# Fitting a minibinder to a putative acetyltransferase

The target is a putative acetyltransferase from Eubacteriales, or possibly one domain of it, and the starting design is a helical minibinder of 64 residues.

Target sequence: MNYIEASIDDLEQIIEMRLEYIASDQGAIKTEYIKAMKEKLPGYFTENIGKSIFVFVAKDNERIVSIVMLNIITKPSNPHFINGRVGEVLNVYTKKEYRKQGIASKLISMLLEFSKEKNLDYVELESTDEGYELYKKMGFKDSKSDYVYMKYEL

Starting design: LRIEAELEELAARASPKDRARLEALYRLYGDEDDLFELLARIKETGDFSLAREWFRAYVERARQ

The two are predicted to dock like this:
Amino acid sequence: MNYIEASIDDLEQIIEMRLEYIASDQGAIKTEYIKAMKEKLPGYFTENIGKSIFVFVAKDNERIVSIVMLNIITKPSNPHFINGRVGEVLNVYTKKEYRKQGIASKLISMLLEFSKEKNLDYVELESTDEGYELYKKMGFKDSKSDYVYMKYEL
Amino acid sequence: LRIEAELEELAARASPKDRARLEALYRLYGDEDDLFELLARIKETGDFSLAREWFRAYVERARQ
Repeated sequence: MNYIEASIDDLEQIIEMRLEYIASDQGAIKTEYIKAMKEKLPGYFTENIGKSIFVFVAKDNERIVSIVMLNIITKPSNPHFINGRVGEVLNVYTKKEYRKQGIASKLISMLLEFSKEKNLDYVELESTDEGYELYKKMGFKDSKSDYVYMKYEL
Repeated sequence: LRIEAELEELAARASPKDRARLEALYRLYGDEDDLFELLARIKETGDFSLAREWFRAYVERARQ
């Protein structure tokens, strides 16, 4: 098993893994949405990989079998994030055949070490029920907000 | 399908990295007409770098 930061040379498999993750998380996806994502995702990663999005993968004989992504968001400095740089963990996904082997935890550890080297103020994620105990064991803590989440649909 | 048979033949000749790339492209874009033409060209030339070039061109066209 080879654990590495992926590059643009891995783009095809990154997109494949992104779509697999979304299907596993949200269930069956309408064909029109899949088509739209296949058209949008290459441009997104081409522009952002190695800049604001960082991809860590486990490869089995060059095949990506597990993936995590770090999205670095810059913000105006605040007492809660003095450096103005925060990380968001996305797309934590391991192919079914490779689960429960410590692969995801190793990738997230790489991501957290990278985040420390980049001087991020913190790293956050939204956990599934399935991932919650893993993240707790790794040192993630439940986050409670004094604010109400609100969204305006456009 | 005919494209699956072509992919299997090429995969047997490909390095592990080239095989992984071709399999991903097939799963993502296997219904694109020019993907079949790509596989035929790789078979004819033995040049697997054509897969990267095909995808780069796809990305560039989509960013238009």

The binder's helix 2 lies along an acidic stretch of the target that includes D9, E12 and E16, and also reaches target E62 and K38. Helix 4 rests against target L11 and P42. All structures and outcomes here are computational predictions, not measurements.

Each variant is built from the best design so far, the incumbent, and its replacements are kept only if it does better. Replacements are always in the binder.

## Helix 2 and the acidic face

Could K17P with L28T cost the binder some of its predicted grip? K17 forms a salt bridge with target D9, and L28 packs against target E12, I15 and E16.

Result: Yes, the modelled grip loosens. P17 has no charge to offer D9, and T28 keeps the backbone hydrogen bond to target K38 but gives up leucine's packing partners. Either loss could contribute.

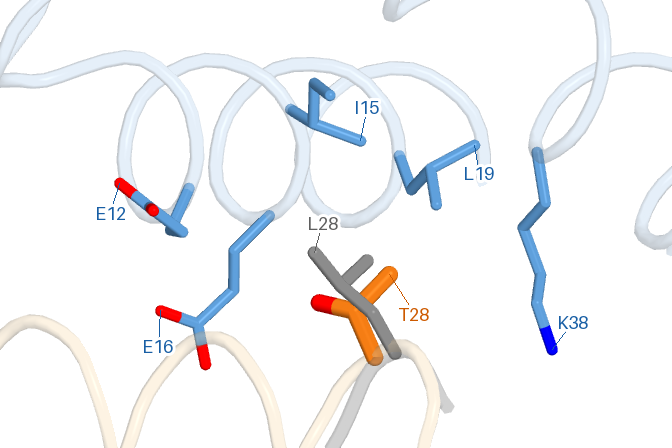
L28T beside target E12, I15, E16 and K38, with the old side chain gray, the new one orange and target residues blue. These views use one predicted model apiece and draw its polar contacts as dashes; some don't hold up in repeat predictions, and the text doesn't count them.

Should A24N with R27K be considered a gain-of-binding variant? A24 sits against target E12 and Q13, while R27 pairs with target E16 near the like-charged target K95.

Result: No, it loses much of its predicted binding, and no reliable placement emerges. Asparagine may crowd the space that alanine fits, though R27K could share the blame.

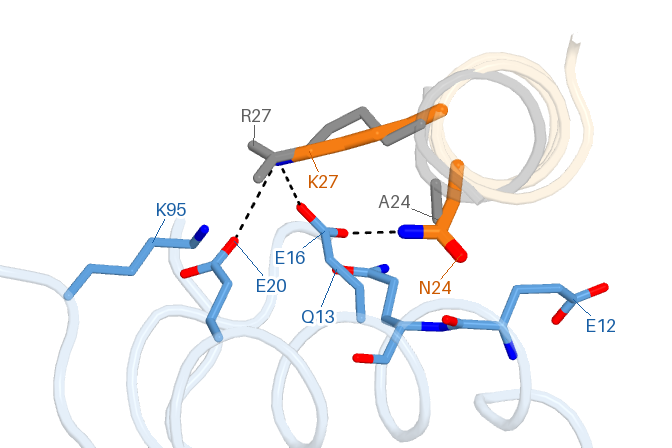
R27K and A24N near target E12, Q13, E16 and K95.

Does A24K with V59G cost us anything in binding? A24 touches target E12 and Q13, and V59 rests on target P42.

Result: Yes, predicted binding falls sharply, and the binder's position becomes uncertain. Lysine may be too bulky here, while glycine removes a nonpolar side chain and tends to destabilize helices.

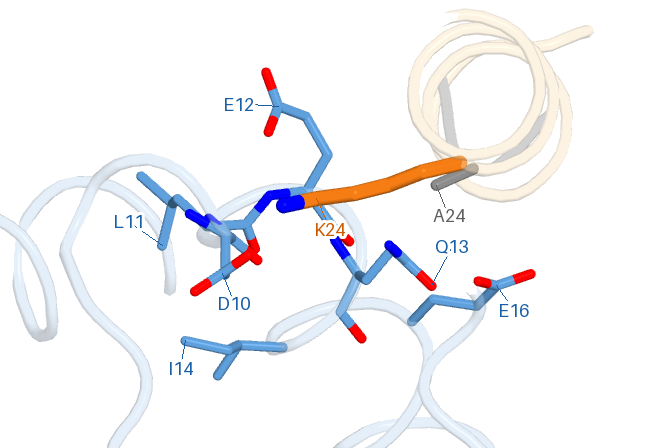
A24K near target E12, Q13 and E16, overlaid on the incumbent's pose.

Could K17R, R21E, R27E and F55Y together weaken the hold? K17 pairs with target D9, R21 with target D9 and E12, and R27 with target E16. F55 packs against target L11, E12 and P42.

Result: Yes, the predicted hold is far weaker, with no dependable docking. The new glutamates would face an acidic surface, making repulsion a likely contributor.

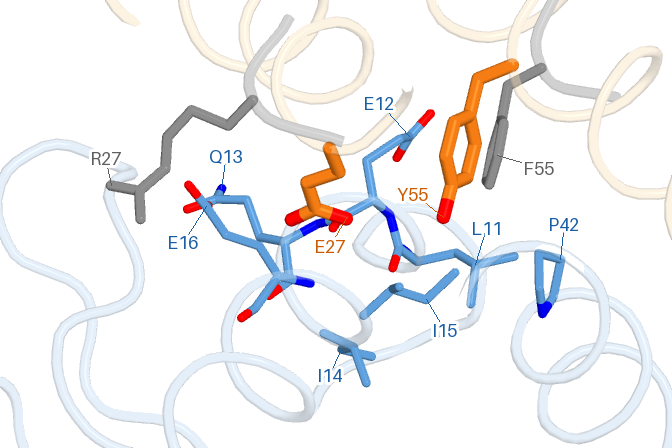
R27E and F55Y near target L11, E12, E16 and P42, overlaid on the incumbent's pose.

## Helix 4 and the end of helix 2

Should Y29S with R63P count as a gain in binding? Y29 packs against target K38 and hydrogen-bonds to its backbone. The binder's R63 only grazes target G43 and T46.

Result: No, the predicted loss is large, and the complex cannot be modelled with confidence. Serine lacks tyrosine's reach and proline may disturb the end of helix 4, but their effects cannot be separated.

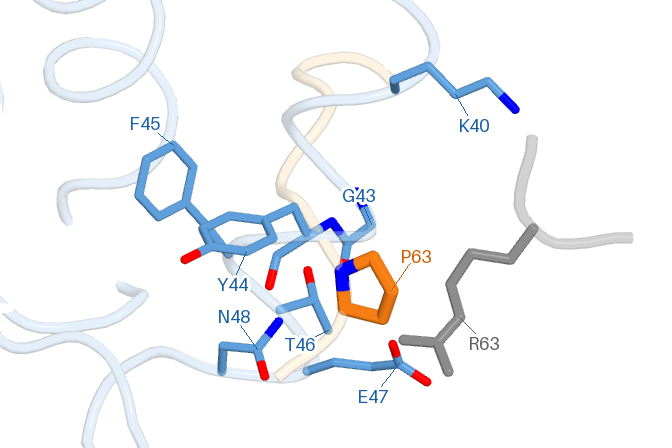
R63P near target G43 and T46, overlaid on the incumbent's pose.

Does R27H with L35F cost us anything in binding? R27 bridges to target E16 but lies near target K95. L35 has no stable contact with the target.

Result: No, it gains predicted binding and becomes the incumbent. H27 hydrogen-bonds to E16 and packs against it, plausibly satisfying the acid without placing a full positive charge near K95. F35 stays off the target but could help indirectly.

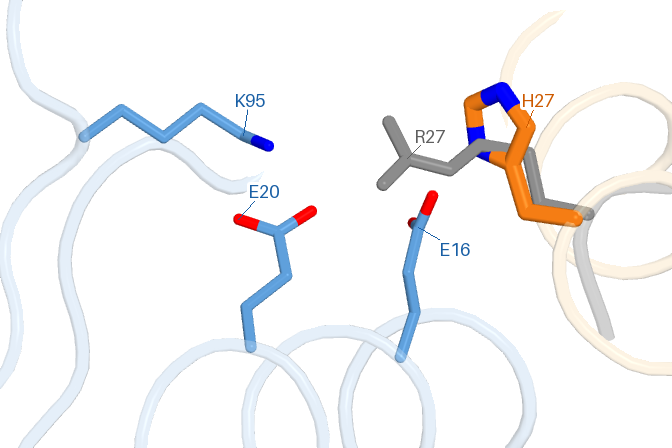
R27H with target E16, E20 and K95.

Could L25H, L28I, Y29W and F55Y cost the binder some grip? On the target, L25 touches E12, L28 touches I15 and E16, Y29 holds K38, and F55 meets L11, E12 and P42.

Result: Yes, the modelled grip loosens greatly. I28 and W29 find new packing, but H25 and Y55 retreat from E12 and the hydrogen bond from position 29 disappears. The salt bridges from binder K17 and R21 to target D9 also go, suggesting a shift off the acidic patch.

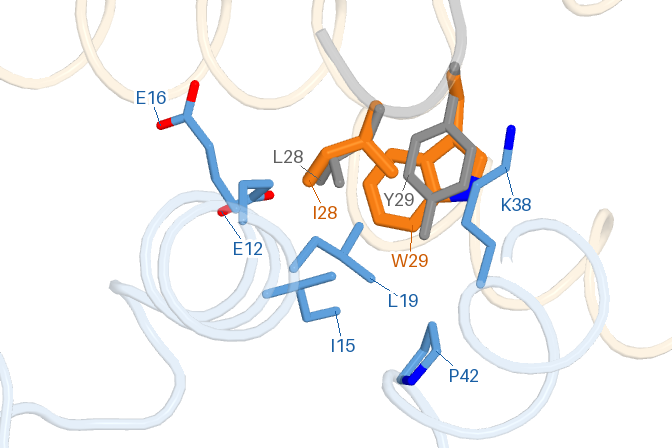
L28I and Y29W near target I15, L19, K38 and P42.

Should P16T, R21Y, L28M and F55L be considered a gain-of-binding set? P16 rests on target N61 and E62, R21 pairs with target D9 and E12, L28 touches target I15 and E16, and F55 covers target L11, E12 and P42.

Result: No, it is predicted to bind far less well, and no trustworthy arrangement appears. Losing arginine's salt bridges is one plausible cause among several.

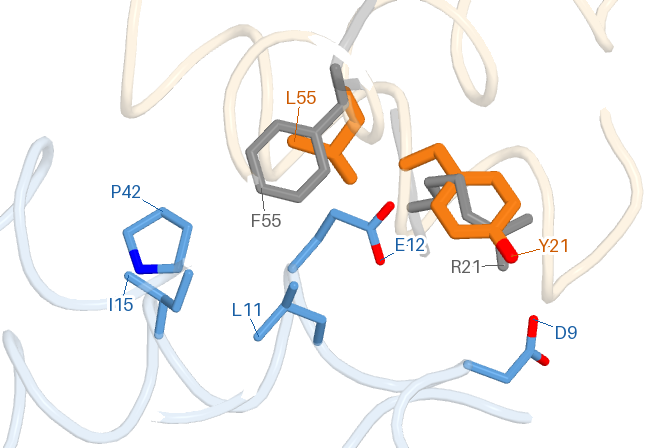
R21Y and F55L near target D9, L11, E12 and P42, overlaid on the incumbent's pose.

Does T45S with F55L carry a cost in binding? T45 has no lasting target contact, and F55 packs against target L11, E12 and P42.

Result: No, predicted binding improves, and this is the new incumbent. L55 keeps L11 and P42, while S45 stays off the target. Binder R21 loses its bridge to target D9, but binder R52 now hydrogen-bonds to the backbone of target I8 and D9, and binder A20 meets target E62. A small resettling may explain the gain.

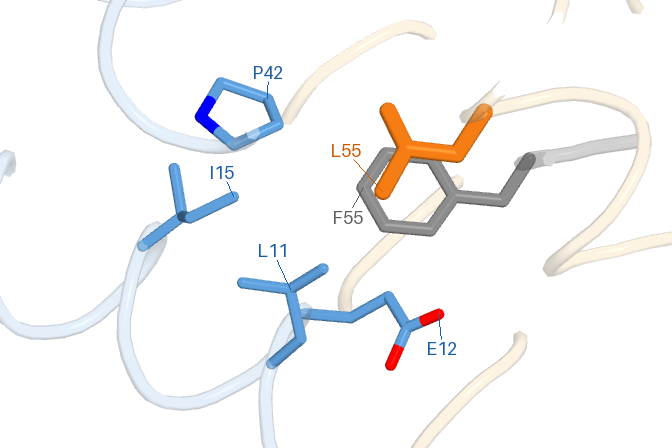
F55L with target L11, E12, I15 and P42.

Could I3G, L7F, L55F and Y58R loosen the grip? I3 and L7 have no regular target partners, L55 touches target L11 and P42, and Y58 leans on target E39.

Result: No, the predicted grip tightens, and all four replacements enter the incumbent. The restored F55 adds target E12 and I15 to its packing, and binder R21 and R52 both bridge to target D9. These gains presumably outweigh the contacts lost at position 58 and between binder Y29 and target K38. G3, F7 and R58 make no stable target contact, and no single replacement can be credited.

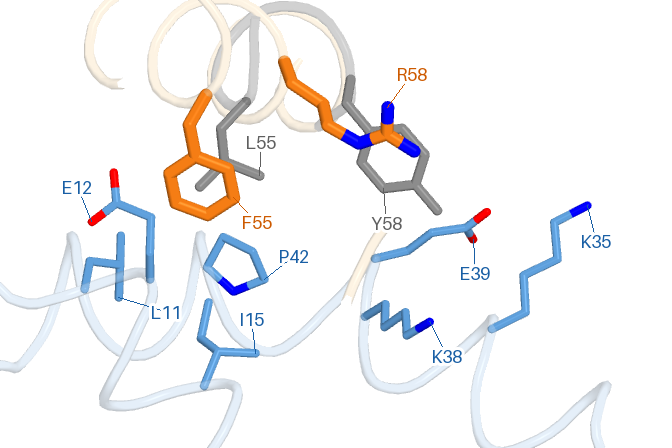
L55F and Y58R near target L11, I15, E39 and P42.

## Helix 2 from target E62 to K38

Should A20V with E23R be considered a gain-of-binding variant? A20 touches target E62, and E23 forms a salt bridge with target R63.

Result: No, computed binding drops steeply. V20 spreads onto target Q13 and R63, but R23 finds no partner and binder P16 leaves E62. The broken bridge and crowding by valine are both plausible causes.

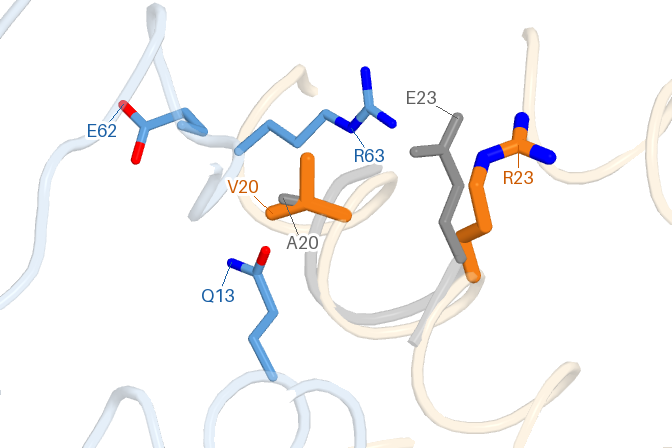
A20V and E23R with target Q13, E62 and R63.

Does combining A20V, E23N, L28V and R56H cost us binding? A20 meets target E62, E23 pairs with target R63, and L28 packs on target I15. R56 has no consistent target contact.

Result: Yes, much predicted binding is lost. V20 and V28 touch more of the target, yet N23 and H56 engage nothing steadily, and binder E32 nears the like-charged target E39. A neutral residue at 23 does not rescue this combination, so repulsion from R23 may not be the whole story of the previous variant.

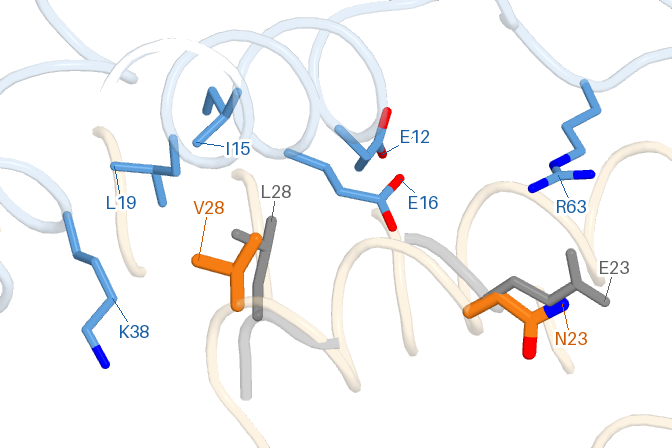
L28V and E23N near target I15, L19, K38 and R63.

Could R21K with L28F cost the binder some grip? R21 bridges to target D9 and E12, and L28 rests against target I15.

Result: Yes, the modelled grip is much looser. K21 preserves arginine's contacts, whereas F28 trades I15 for target E16, L19 and K38. Binder R52 also loses its bridge to D9. The ring may fit poorly, although lysine is not cleared.

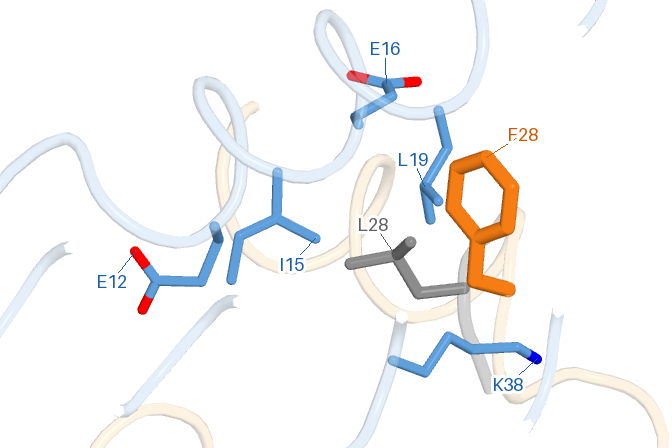
L28F among target I15, E16, L19 and K38.

Should A20K with L25Y count as a gain in binding? A20 lies against target E62, and L25 against target E12.

Result: No, predicted binding is far poorer, and the binder's placement is unresolved. Lysine might seem suited to E62, but both new side chains are larger and may hold helix 2 away from the surface.

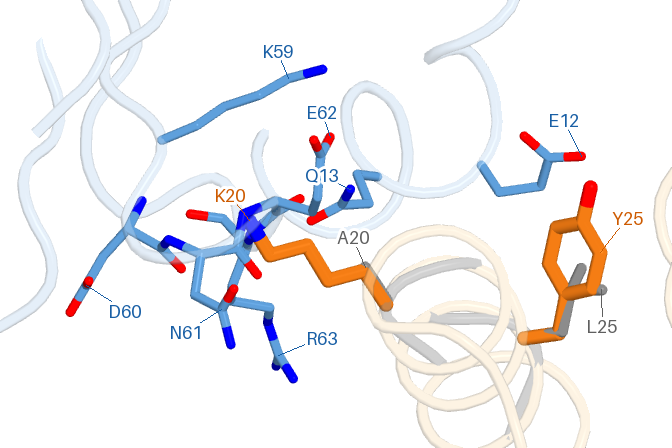
A20K and L25Y near target E12, E62 and R63, overlaid on the incumbent's pose.

Does P16Q with L25H cost us anything in binding? P16 packs against target N61 and E62, and L25 against target E12.

Result: Yes, the predicted cost is heavy. H25 gains a hydrogen bond to E12, but Q16 only brushes the loop and binder A24 loses target E16. The new bond apparently cannot make up for poorer packing.

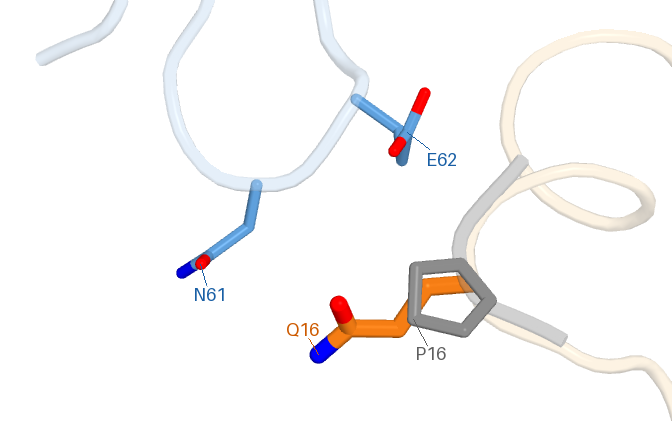
P16Q beside target N61 and E62.

## Around target E12 and I15

Could R21Y, E23W, A24H and R56W weaken the hold? R21 pairs with target D9 and E12, E23 pairs with target R63, and A24 nestles against target E12, Q13 and E16. R56 has no settled partner on the target.

Result: Yes, the predicted hold weakens drastically, leaving no credible binding mode. Bulky rings replace both the salt-bridging residues and a close-fitting alanine, probably spoiling charge and shape together.

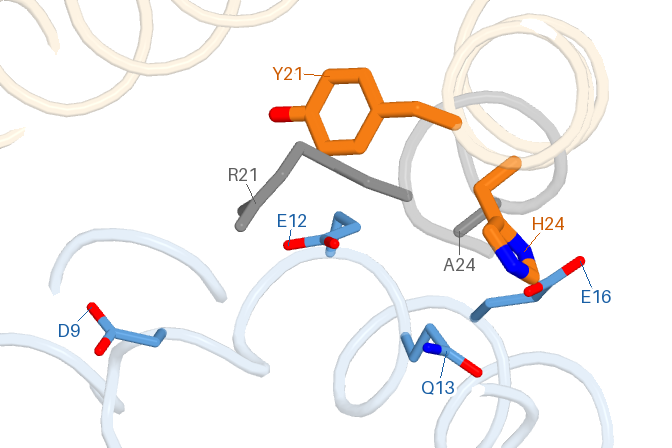
A24H and R21Y near target D9, E12, Q13 and E16.

Should L28I with F55Y be considered a gain-of-binding variant? L28 touches target I15, and F55 packs against target L11, E12, I15 and P42.

Result: No, it loses predicted binding by a wide margin. I28 adds target E16, L19 and K38, but Y55 lets go of I15 and P42. Tyrosine's hydroxyl may suit this nonpolar patch badly, and branching near the backbone at 28 may also hurt.

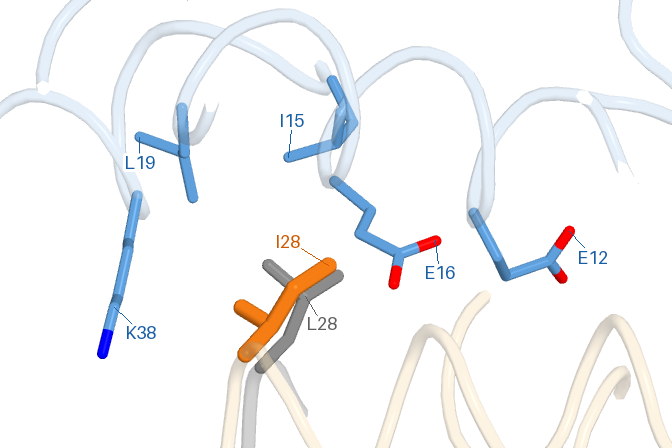
L28I among target I15, E16, L19 and K38.

Does R21E with H27I carry a cost in binding? R21 bridges to target D9 and E12, and H27 hydrogen-bonds to target E16.

Result: Yes, a large one in the prediction. E21 puts negative charge beside D9 and E12, and I27 touches E16 without the hydrogen bond. Binder R56 picks up a bridge to E12, but repulsion and the lost polar contacts probably dominate.

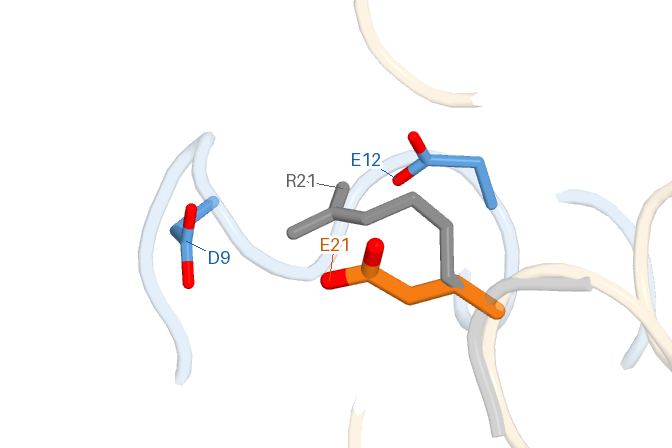
R21E beside target D9 and E12.

Could P16G with L28M cost the binder some of its grip? P16 rests on target N61 and E62, and L28 on target I15.

Result: Yes, the predicted grip loosens. M28 keeps I15 and adds target E12, E16 and L19, while G16 scarcely reaches E62. Giving up proline's packing and rigidity may cost more than methionine returns.

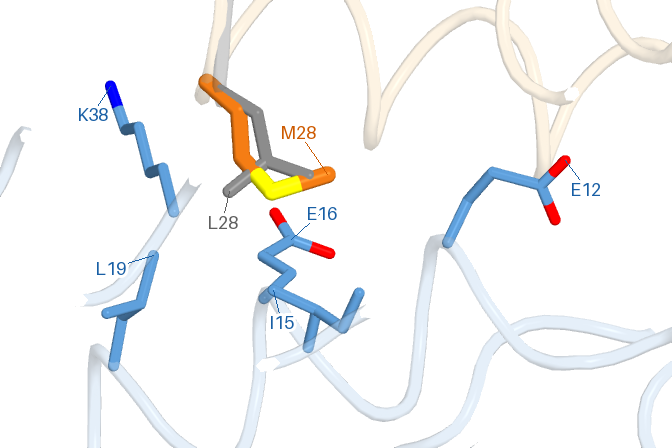
L28M among target E12, I15, E16 and L19.

## What the target wants from a binder

The best design is the incumbent formed by I3G, L7F, L55F and Y58R. It also carries R27H, L35F and T45S, with position 55 back at its original phenylalanine. Its interface is modelled with confidence, and it is predicted to bind far better than the start.

Final design: LRGEAEFEELAARASPKDRARLEALYHLYGDEDDFFELLARIKESGDFSLAREWFRARVERARQ

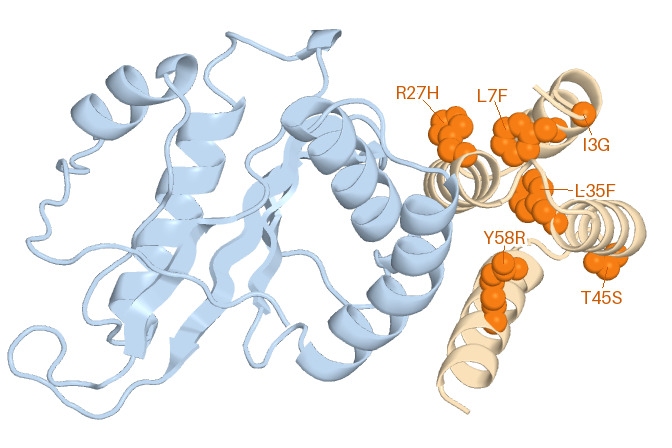
The final complex, with the target pale blue, the binder pale orange and side chains that differ from the start as orange spheres.

Because replacements always come in groups, the preferences at single positions are inferences. The predictions favor positive binder side chains at the target's acidic patch: K17, R21 and R52 at D9, with R21 also reaching E12. They favor an acid at binder position 23, opposite target R63, and a hydrogen-bonding histidine at 27, beside target E16.

For packing, they favor binder P16 against the target's N61 and E62 loop, small alanines at 20 and 24, and leucines at 25 and 28. Binder F55 and V59 cover the nonpolar patch formed by target L11, I15 and P42, and leucine is also tolerated at 55.

The predictions disfavor variants with an acid at binder position 21, no acid at 23, extra bulk at 20 or 24, or tyrosine at 55. Every variant that replaces binder L28 does worse, even when the newcomer touches more of the target, so fit and charge appear to matter more than added contact.